Target, a SocA family protein from Corynebacterium: MATVLDAGQYITELVPNVDKMKLYKLCYFAQGWNLAWTGRRLFPEDFQAWTYGPVPVELRNCTDPIANGNTIPFVPRGDSSELTVAEKRTIESIVDFYGKSRSFQLSFESHGLAWREARGGLPNESRSSDVLHTATIRREFIEYLRSSEENPVAPRENLFPEHVTLEEGLSLADQVKETWKDSLALLATR

Starting binder, a nanobody: QVQLQESGGGLVQAGGSLRLSCAASGGTLSDYVMGWFRQAPGKEREFVAASTLDGSLTYYADSVRGRFTISRDNAKNTVYLEMNSLKPEDTAVYYCAARKRFAIDFTKPSSYKFWGQGTQVTVSS

The predicted pose of the binder on its target:
Amino acid sequence: MATVLDAGQYITELVPNVDKMKLYKLCYFAQGWNLAWTGRRLFPEDFQAWTYGPVPVELRNCTDPIANGNTIPFVPRGDSSELTVAEKRTIESIVDFYGKSRSFQLSFESHGLAWREARGGLPNESRSSDVLHTATIRREFIEYLRSSEENPVAPRENLFPEHVTLEEGLSLADQVKETWKDSLALLATR
Amino acid sequence: QVQLQESGGGLVQAGGSLRLSCAASGGTLSDYVMGWFRQAPGKEREFVAASTLDGSLTYYADSVRGRFTISRDNAKNTVYLEMNSLKPEDTAVYYCAARKRFAIDFTKPSSYKFWGQGTQVTVSS
């Protein structure tokens, strides 16, 4: 399984001179949409619920020493060749959809359900456990599929069966959400 | 479906203050990104302010930054726009808007699904 460093490296290849906030949020949205489309994590690393949204701390720690001000020229120890074709297409779809947005817009939009749960649903004394839960991220992005007016285009490999449109798939997912909970959790652990 | 109702508009002298309210029914505002928009006669509806689900981030149009404040009261299921140092160019119908889904640009009216009917604000010189 590719890491967040491998995904981050590919993003720096697609978006030259990407700033730190945009890099972290593009990784977050890539993970979230991959969970919604496939039920699987794109990479195993978690996100922490920081003030300006979810942060992949392993990526941040890797890139901070080599940052050029707020920009990240490359990801040390990241290798985009570790990504499958399908994983690259997922990241490309995310970059195509979000890449022109301002960093603060991405930060603003990342303050969703999973981020709020990690910050607002825990006692104050448990701040060290501000990790976003994979199941909540997946649930949140499945909800975005249902809203479908402005979403990234799922790679063909990630679509529902050929006889179900995206809109029909989103409607069906809403109706069976609780009955799919165990199946989605199993897929997320793969 | 959430329904939104604005109130608190009226006539005010330049330099004055108003507080707009947006009360929600049929839904819980803490589940929504909330925005304020305004429309002057003959112009398109323009962005004023937005607030994340829990109010942890707010964003303002440049023309109102430092003068307007968006806030929430979850107990009353209400979002507010506090407007200070009002100018004649702030004269418009003000609309409250809500969405659950992601938006590529939260400053565009097309990103919001649910709208109030608007409240008139008139700032006289």

The site was mostly helical. The binder's CDR2 covered target Phe104, Phe108 and His111, CDR1 met Arg116, and CDR3 reached Glu109 and an aromatic cluster around Tyr144. Numbering is sequential along each chain, not an antibody scheme. All structures and binding effects were computed, not measured, and may be mistaken. Each step edited the template, the best design so far.

## Step 1: F102I

In CDR3, Phe102 lay against target Phe29, Phe97, Tyr98, Glu109 and Tyr144. Predicted binding with F102I was equivalent, and the template stayed. Isoleucine kept these neighbors except Phe97, suggesting that a ring was dispensable.

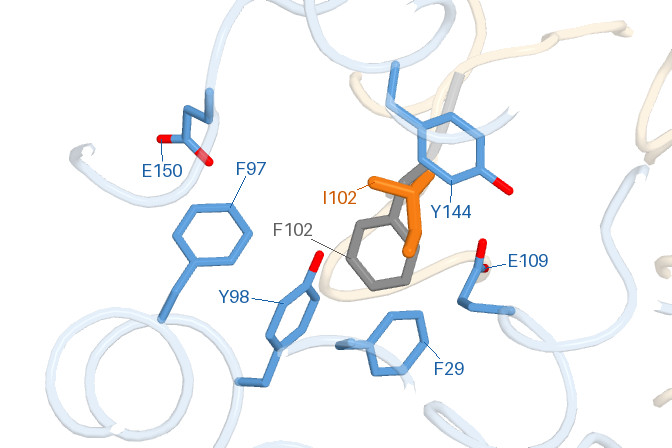
F102I near target Phe29, Tyr98 and Tyr144, with the old side chain gray, the new one orange and target residues blue. These views use one predicted model apiece and draw its polar contacts as dashes; some don't hold up in repeat predictions, and the text doesn't count them.

## Step 2: R101H and A103R

In CDR3, Arg101 touched target Ser147 and formed a salt bridge with Glu149, while Ala103 grazed Glu109. The predicted verdict was a large loss, and both edits were dropped. The binder could not be placed reliably, so contacts offered no explanation.

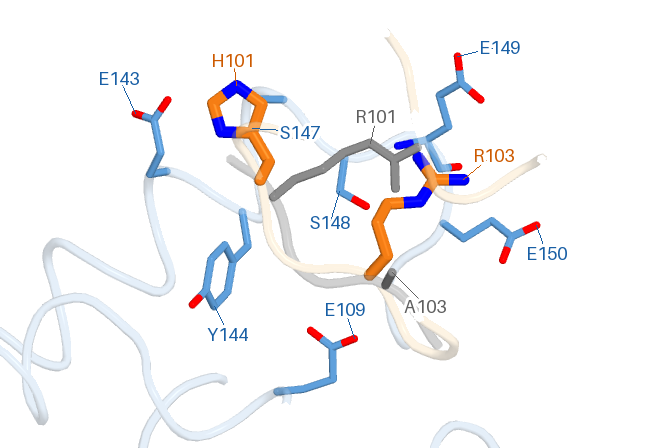
R101H and A103R near target Glu109, Ser147 and Glu149.

## Step 3: S56D and Y59M

In CDR2, Ser56 touched target Trp115, and Tyr59 rested on Phe104 while hydrogen-bonding to Arg102. This form was predicted to perform worse than the template and was discarded. Asp56 still met target Trp115; Met59 touched Phe104 and Phe108 but lost the hydrogen bond. That loss, or a charge beside tryptophan, may have been the cost.

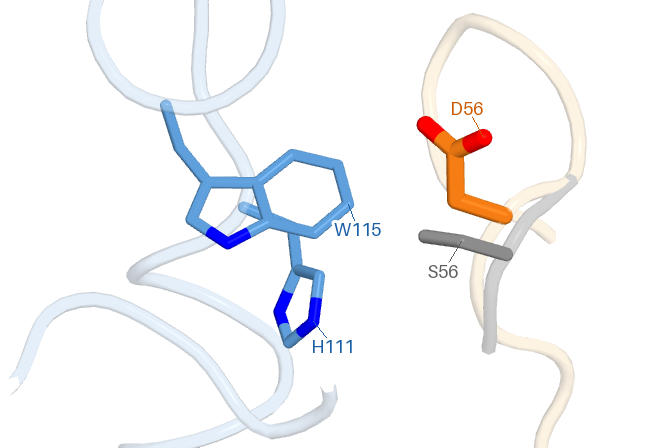
S56D beside target His111 and Trp115.

## Step 4: F102V and D105L

Phe102 sat in the target's aromatic cluster, and Asp105, also in CDR3, hydrogen-bonded to target Gln105. With these edits, predicted affinity fell sharply, and the template stayed. No dependable binding arrangement emerged, leaving the cause unresolved.

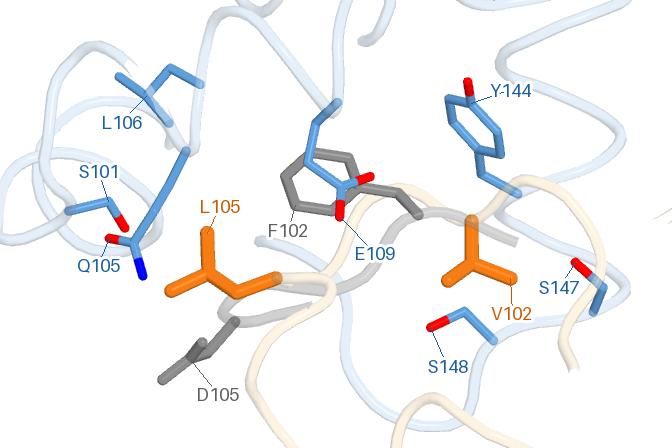
F102V and D105L near target Gln105, Glu109 and Tyr144.

## Step 5: V33R and R101G

Val33 in CDR1 touched target Phe108, while Arg101 paired with target Glu149. Together the edits strongly favored predicted binding, and this design became the template.

Arg33 formed a salt bridge with target Glu109 and hydrogen-bonded to its backbone and to Tyr144. Gly101 gave up the Glu149 pairing but bonded through its backbone to target Ser147. The backbones of binder Ala103 and Ile104 gained bonds to target Glu109 and Gln105, although binder Asp105 lost its bond. Arginine plausibly anchored the acidic spot while glycine let CDR3 settle, but their shares were not separable here.

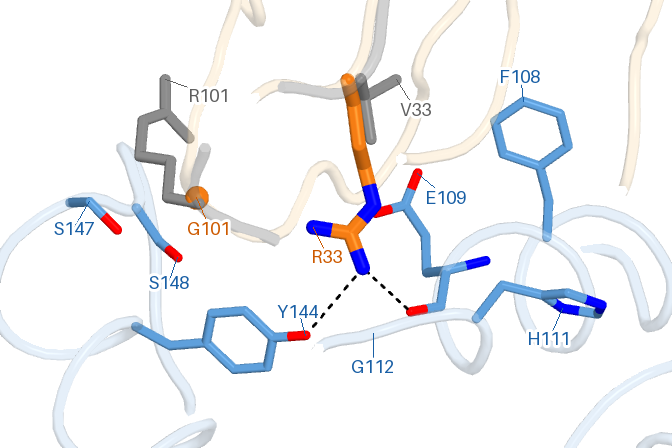
V33R and R101G near target Glu109, Tyr144 and Ser147.

## Step 6: L57I and F102R

Leu57 in CDR2 contacted target Tyr52, Phe104, Phe108 and His111. Phe102 occupied the aromatic cluster, its backbone now bonded to target Ser148. The pair was predicted to bind worse and was dropped. Ile57 exchanged target Tyr52 and Phe104 for Thr51. Arg102 lost target Phe29 but hydrogen-bonded to Tyr98, Asn151 and the Glu150 backbone. Those bonds may not have repaid placing a charge among aromatic rings.

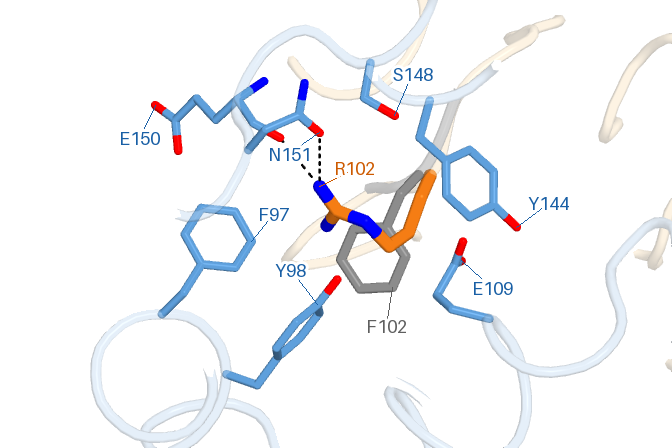
F102R among target Phe97, Tyr98, Tyr144 and Asn151.

## Step 7: S30L and G101T

Ser30 in CDR1 and Gly101 made backbone hydrogen bonds to target Arg116 and Ser147, respectively. The computed verdict was a large loss, so neither edit was kept. Leu30 preserved its bond. Thr101 pressed against target Ser147 and Ser148 without glycine's bond, and binder Phe102 lost its bond to Ser148. A side chain at 101 may have displaced the loop, though S30L could have contributed.

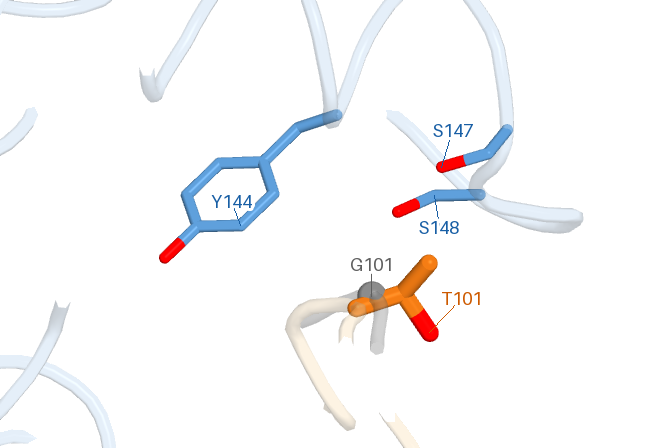
G101T beside target Tyr144, Ser147 and Ser148.

## Step 8: F102I

Phe102 still contacted target Phe29, Phe97, Tyr98, Glu109 and Tyr144. This time the F102I form was predicted to outperform the template, and replaced it. Ile102 released target Phe97 and Tyr98 but retained the rest and the Ser148 backbone bond. Binder Ile104 gained a backbone bond to target Ser101, and binder Leu53 met Arg116. The edit had been neutral in step 1, so the smaller side chain probably suited the loop as reshaped by step 5.

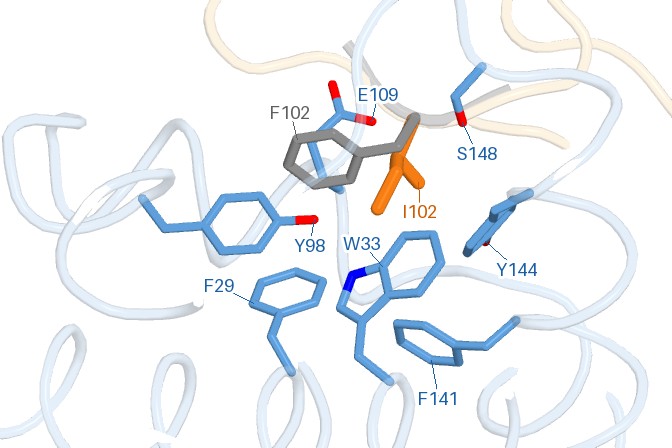
F102I near target Phe29, Glu109, Tyr144 and Ser148.

## Step 9: A50W and L57S

In CDR2, Ala50 touched target Phe108, and Leu57 covered that ring and its aromatic neighbors. Predicted affinity decreased steeply with these edits, and both were discarded. Trp50 still touched only target Phe108. Ser57 hydrogen-bonded to target His111 and Asn124 but left Tyr52 and Phe104, and binder Thr52 lost its contacts. Crowding by tryptophan, lost hydrophobic cover, or both likely outweighed the new bonds.

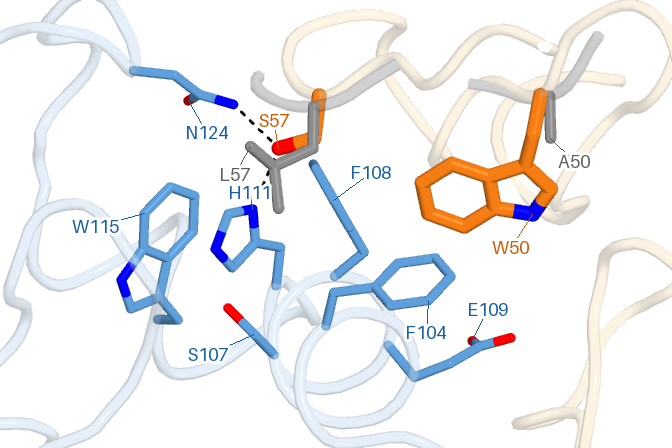
A50W and L57S near target Phe104, Phe108, His111 and Asn124.

## Step 10: F106W and K113Y

In CDR3, Phe106 lay against target Phe104, Gln105 and Phe108, with a backbone bond to Gln105; Lys113 only brushed target Glu149. The edits disfavored predicted binding and were not kept. Trp106 added a hydrogen bond to target Glu109 but lost the Gln105 bond, and Tyr113 bonded to the Glu149 backbone. The contacts did not clearly explain the decline.

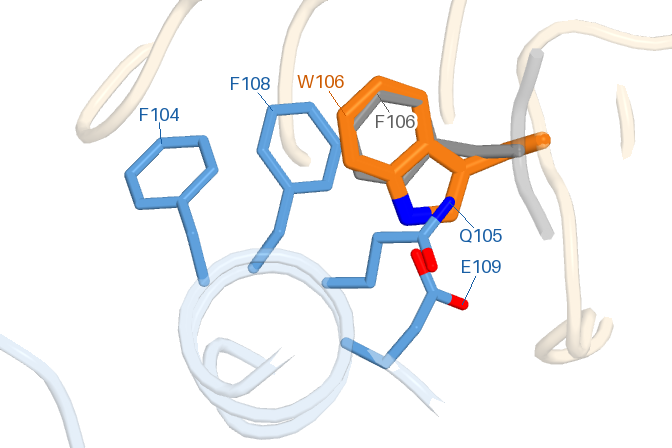
F106W beside target Phe104, Gln105, Phe108 and Glu109.

## Step 11: D31R

Asp31 in CDR1, initially salt-bridged to target Arg116, now hardly reached it. D31R was computed to be equivalent, leaving the template unchanged. Arg31 made no lasting target contact, so this position's charge apparently mattered little.

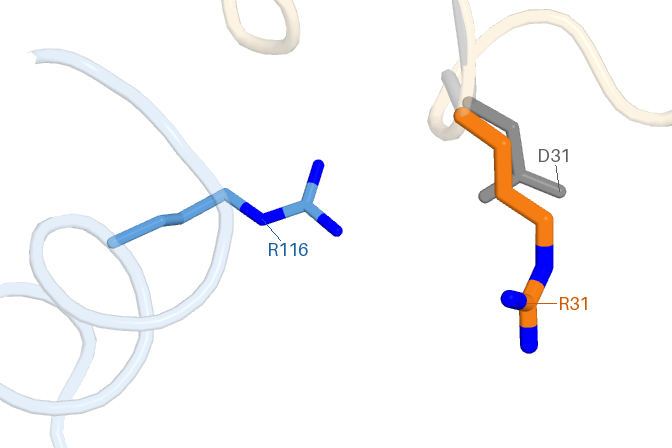
D31R near target Arg116.

## Step 12: I104L

Ile104 in CDR3 touched target Phe97 and bonded through its backbone to Ser101. The predicted verdict on I104L was neutral, and isoleucine stayed. Leucine added target Tyr98 and moved the bond to Gln105, suggesting that either hydrophobic shape fitted.

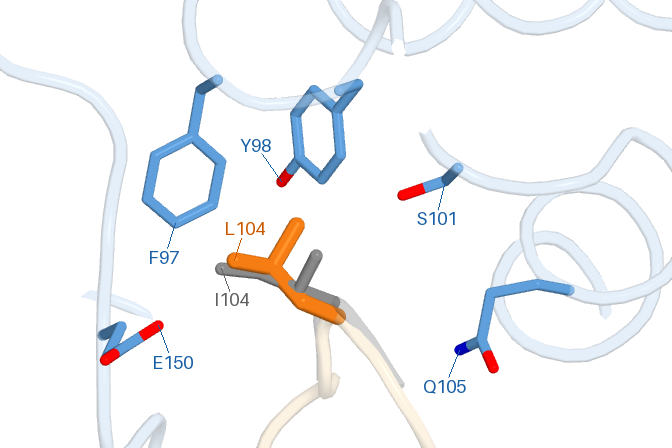
I104L near target Phe97, Tyr98, Ser101 and Gln105.

## Step 13: L53W and G101P

Leu53 in CDR2 contacted target Gly112 and Arg116, while Gly101 skimmed Tyr144, Ser147 and Ser148. This form was predicted to perform far worse than the template and was dropped. Trp53 kept its neighbors and bonded to the target His111 backbone, but binder Asp54 lost its Arg116 contact and Ser56 its His111 bond. Pro101 rested on target Tyr144. Tryptophan's bulk or proline's rigidity could have been responsible.

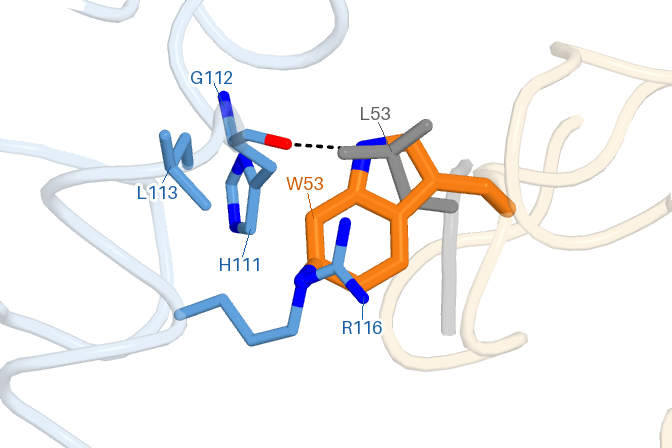
L53W near target His111, Gly112 and Arg116.

## Step 14: G101R

Gly101 lay lightly against target Tyr144, Ser147 and Ser148. With G101R restoring the original residue, predicted affinity decreased, so glycine stayed. Arg101 touched target Ser148 and regained the Glu149 salt bridge, but binder Ile102 lost its backbone bond to Ser148. This lone edit showed that glycine itself helped in this template, probably by allowing a close backbone approach.

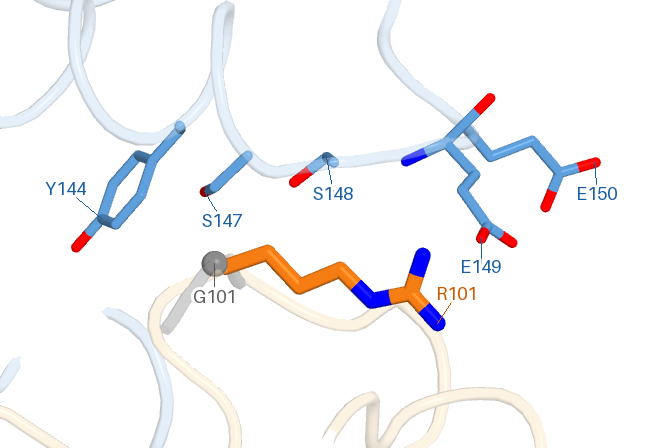
G101R near target Ser147, Ser148 and Glu149.

## Step 15: T52N and L57V

In CDR2, Thr52 and Leu57 both touched target Phe108 and His111, with leucine also reaching Tyr52 and Phe104. The pair was neutral for predicted binding and was not adopted. Asn52 kept only target His111, and Val57 kept Phe108 and His111. Leucine's longer reach therefore seemed dispensable.

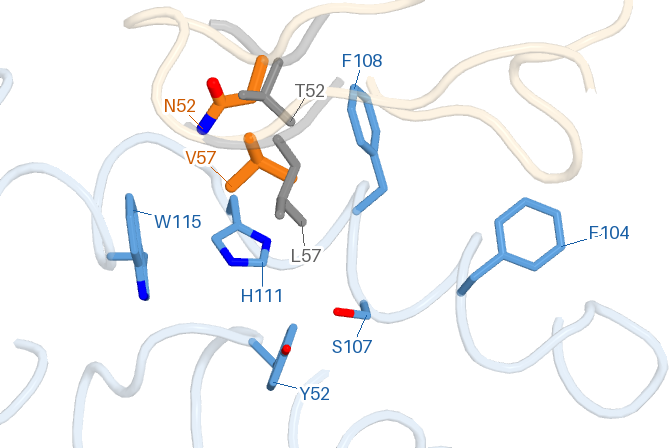
T52N and L57V near target Phe104, Phe108 and His111.

## The final design

The best design came from step 8 and carried V33R, R101G and F102I. It was predicted to bind far better than the start, with a confidently modelled interface.

Final sequence: QVQLQESGGGLVQAGGSLRLSCAASGGTLSDYRMGWFRQAPGKEREFVAASTLDGSLTYYADSVRGRFTISRDNAKNTVYLEMNSLKPEDTAVYYCAARKGIAIDFTKPSSYKFWGQGTQVTVSS

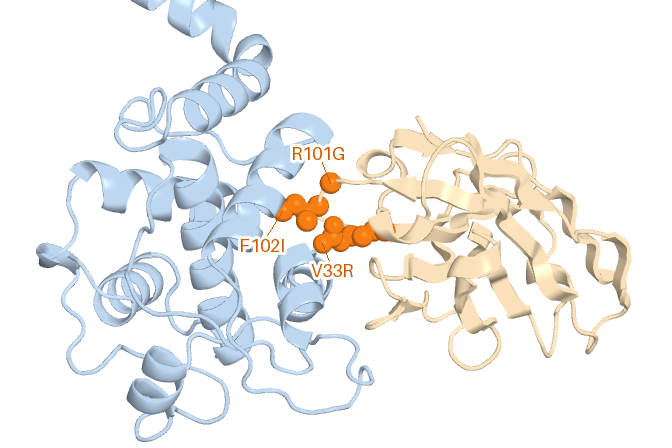
The final complex, with the target pale blue, the binder pale orange and side chains that differ from the start as orange spheres.

The predictions favored a binder that surrounded target Glu109 with Arg33, Arg99 and the Ala103 backbone, although Arg33 was never tested alone. They favored glycine at 101 and a medium-sized hydrophobe at 102, isoleucine, against target Phe29 and Tyr144. Binder position 104 accepted isoleucine or leucine. Over target Phe104 and Phe108, the favored design kept Ala50, Leu57, Tyr59 and Phe106, with valine tolerated at 57 alongside Asn52.

The predictions argued against side chains at 101. More tentatively, since these came in paired edits, they disfavored charge at 56 or 102, serine at 57, and tryptophan at 50, 53 or 106. New hydrogen bonds or salt bridges alone did not ensure better predicted binding.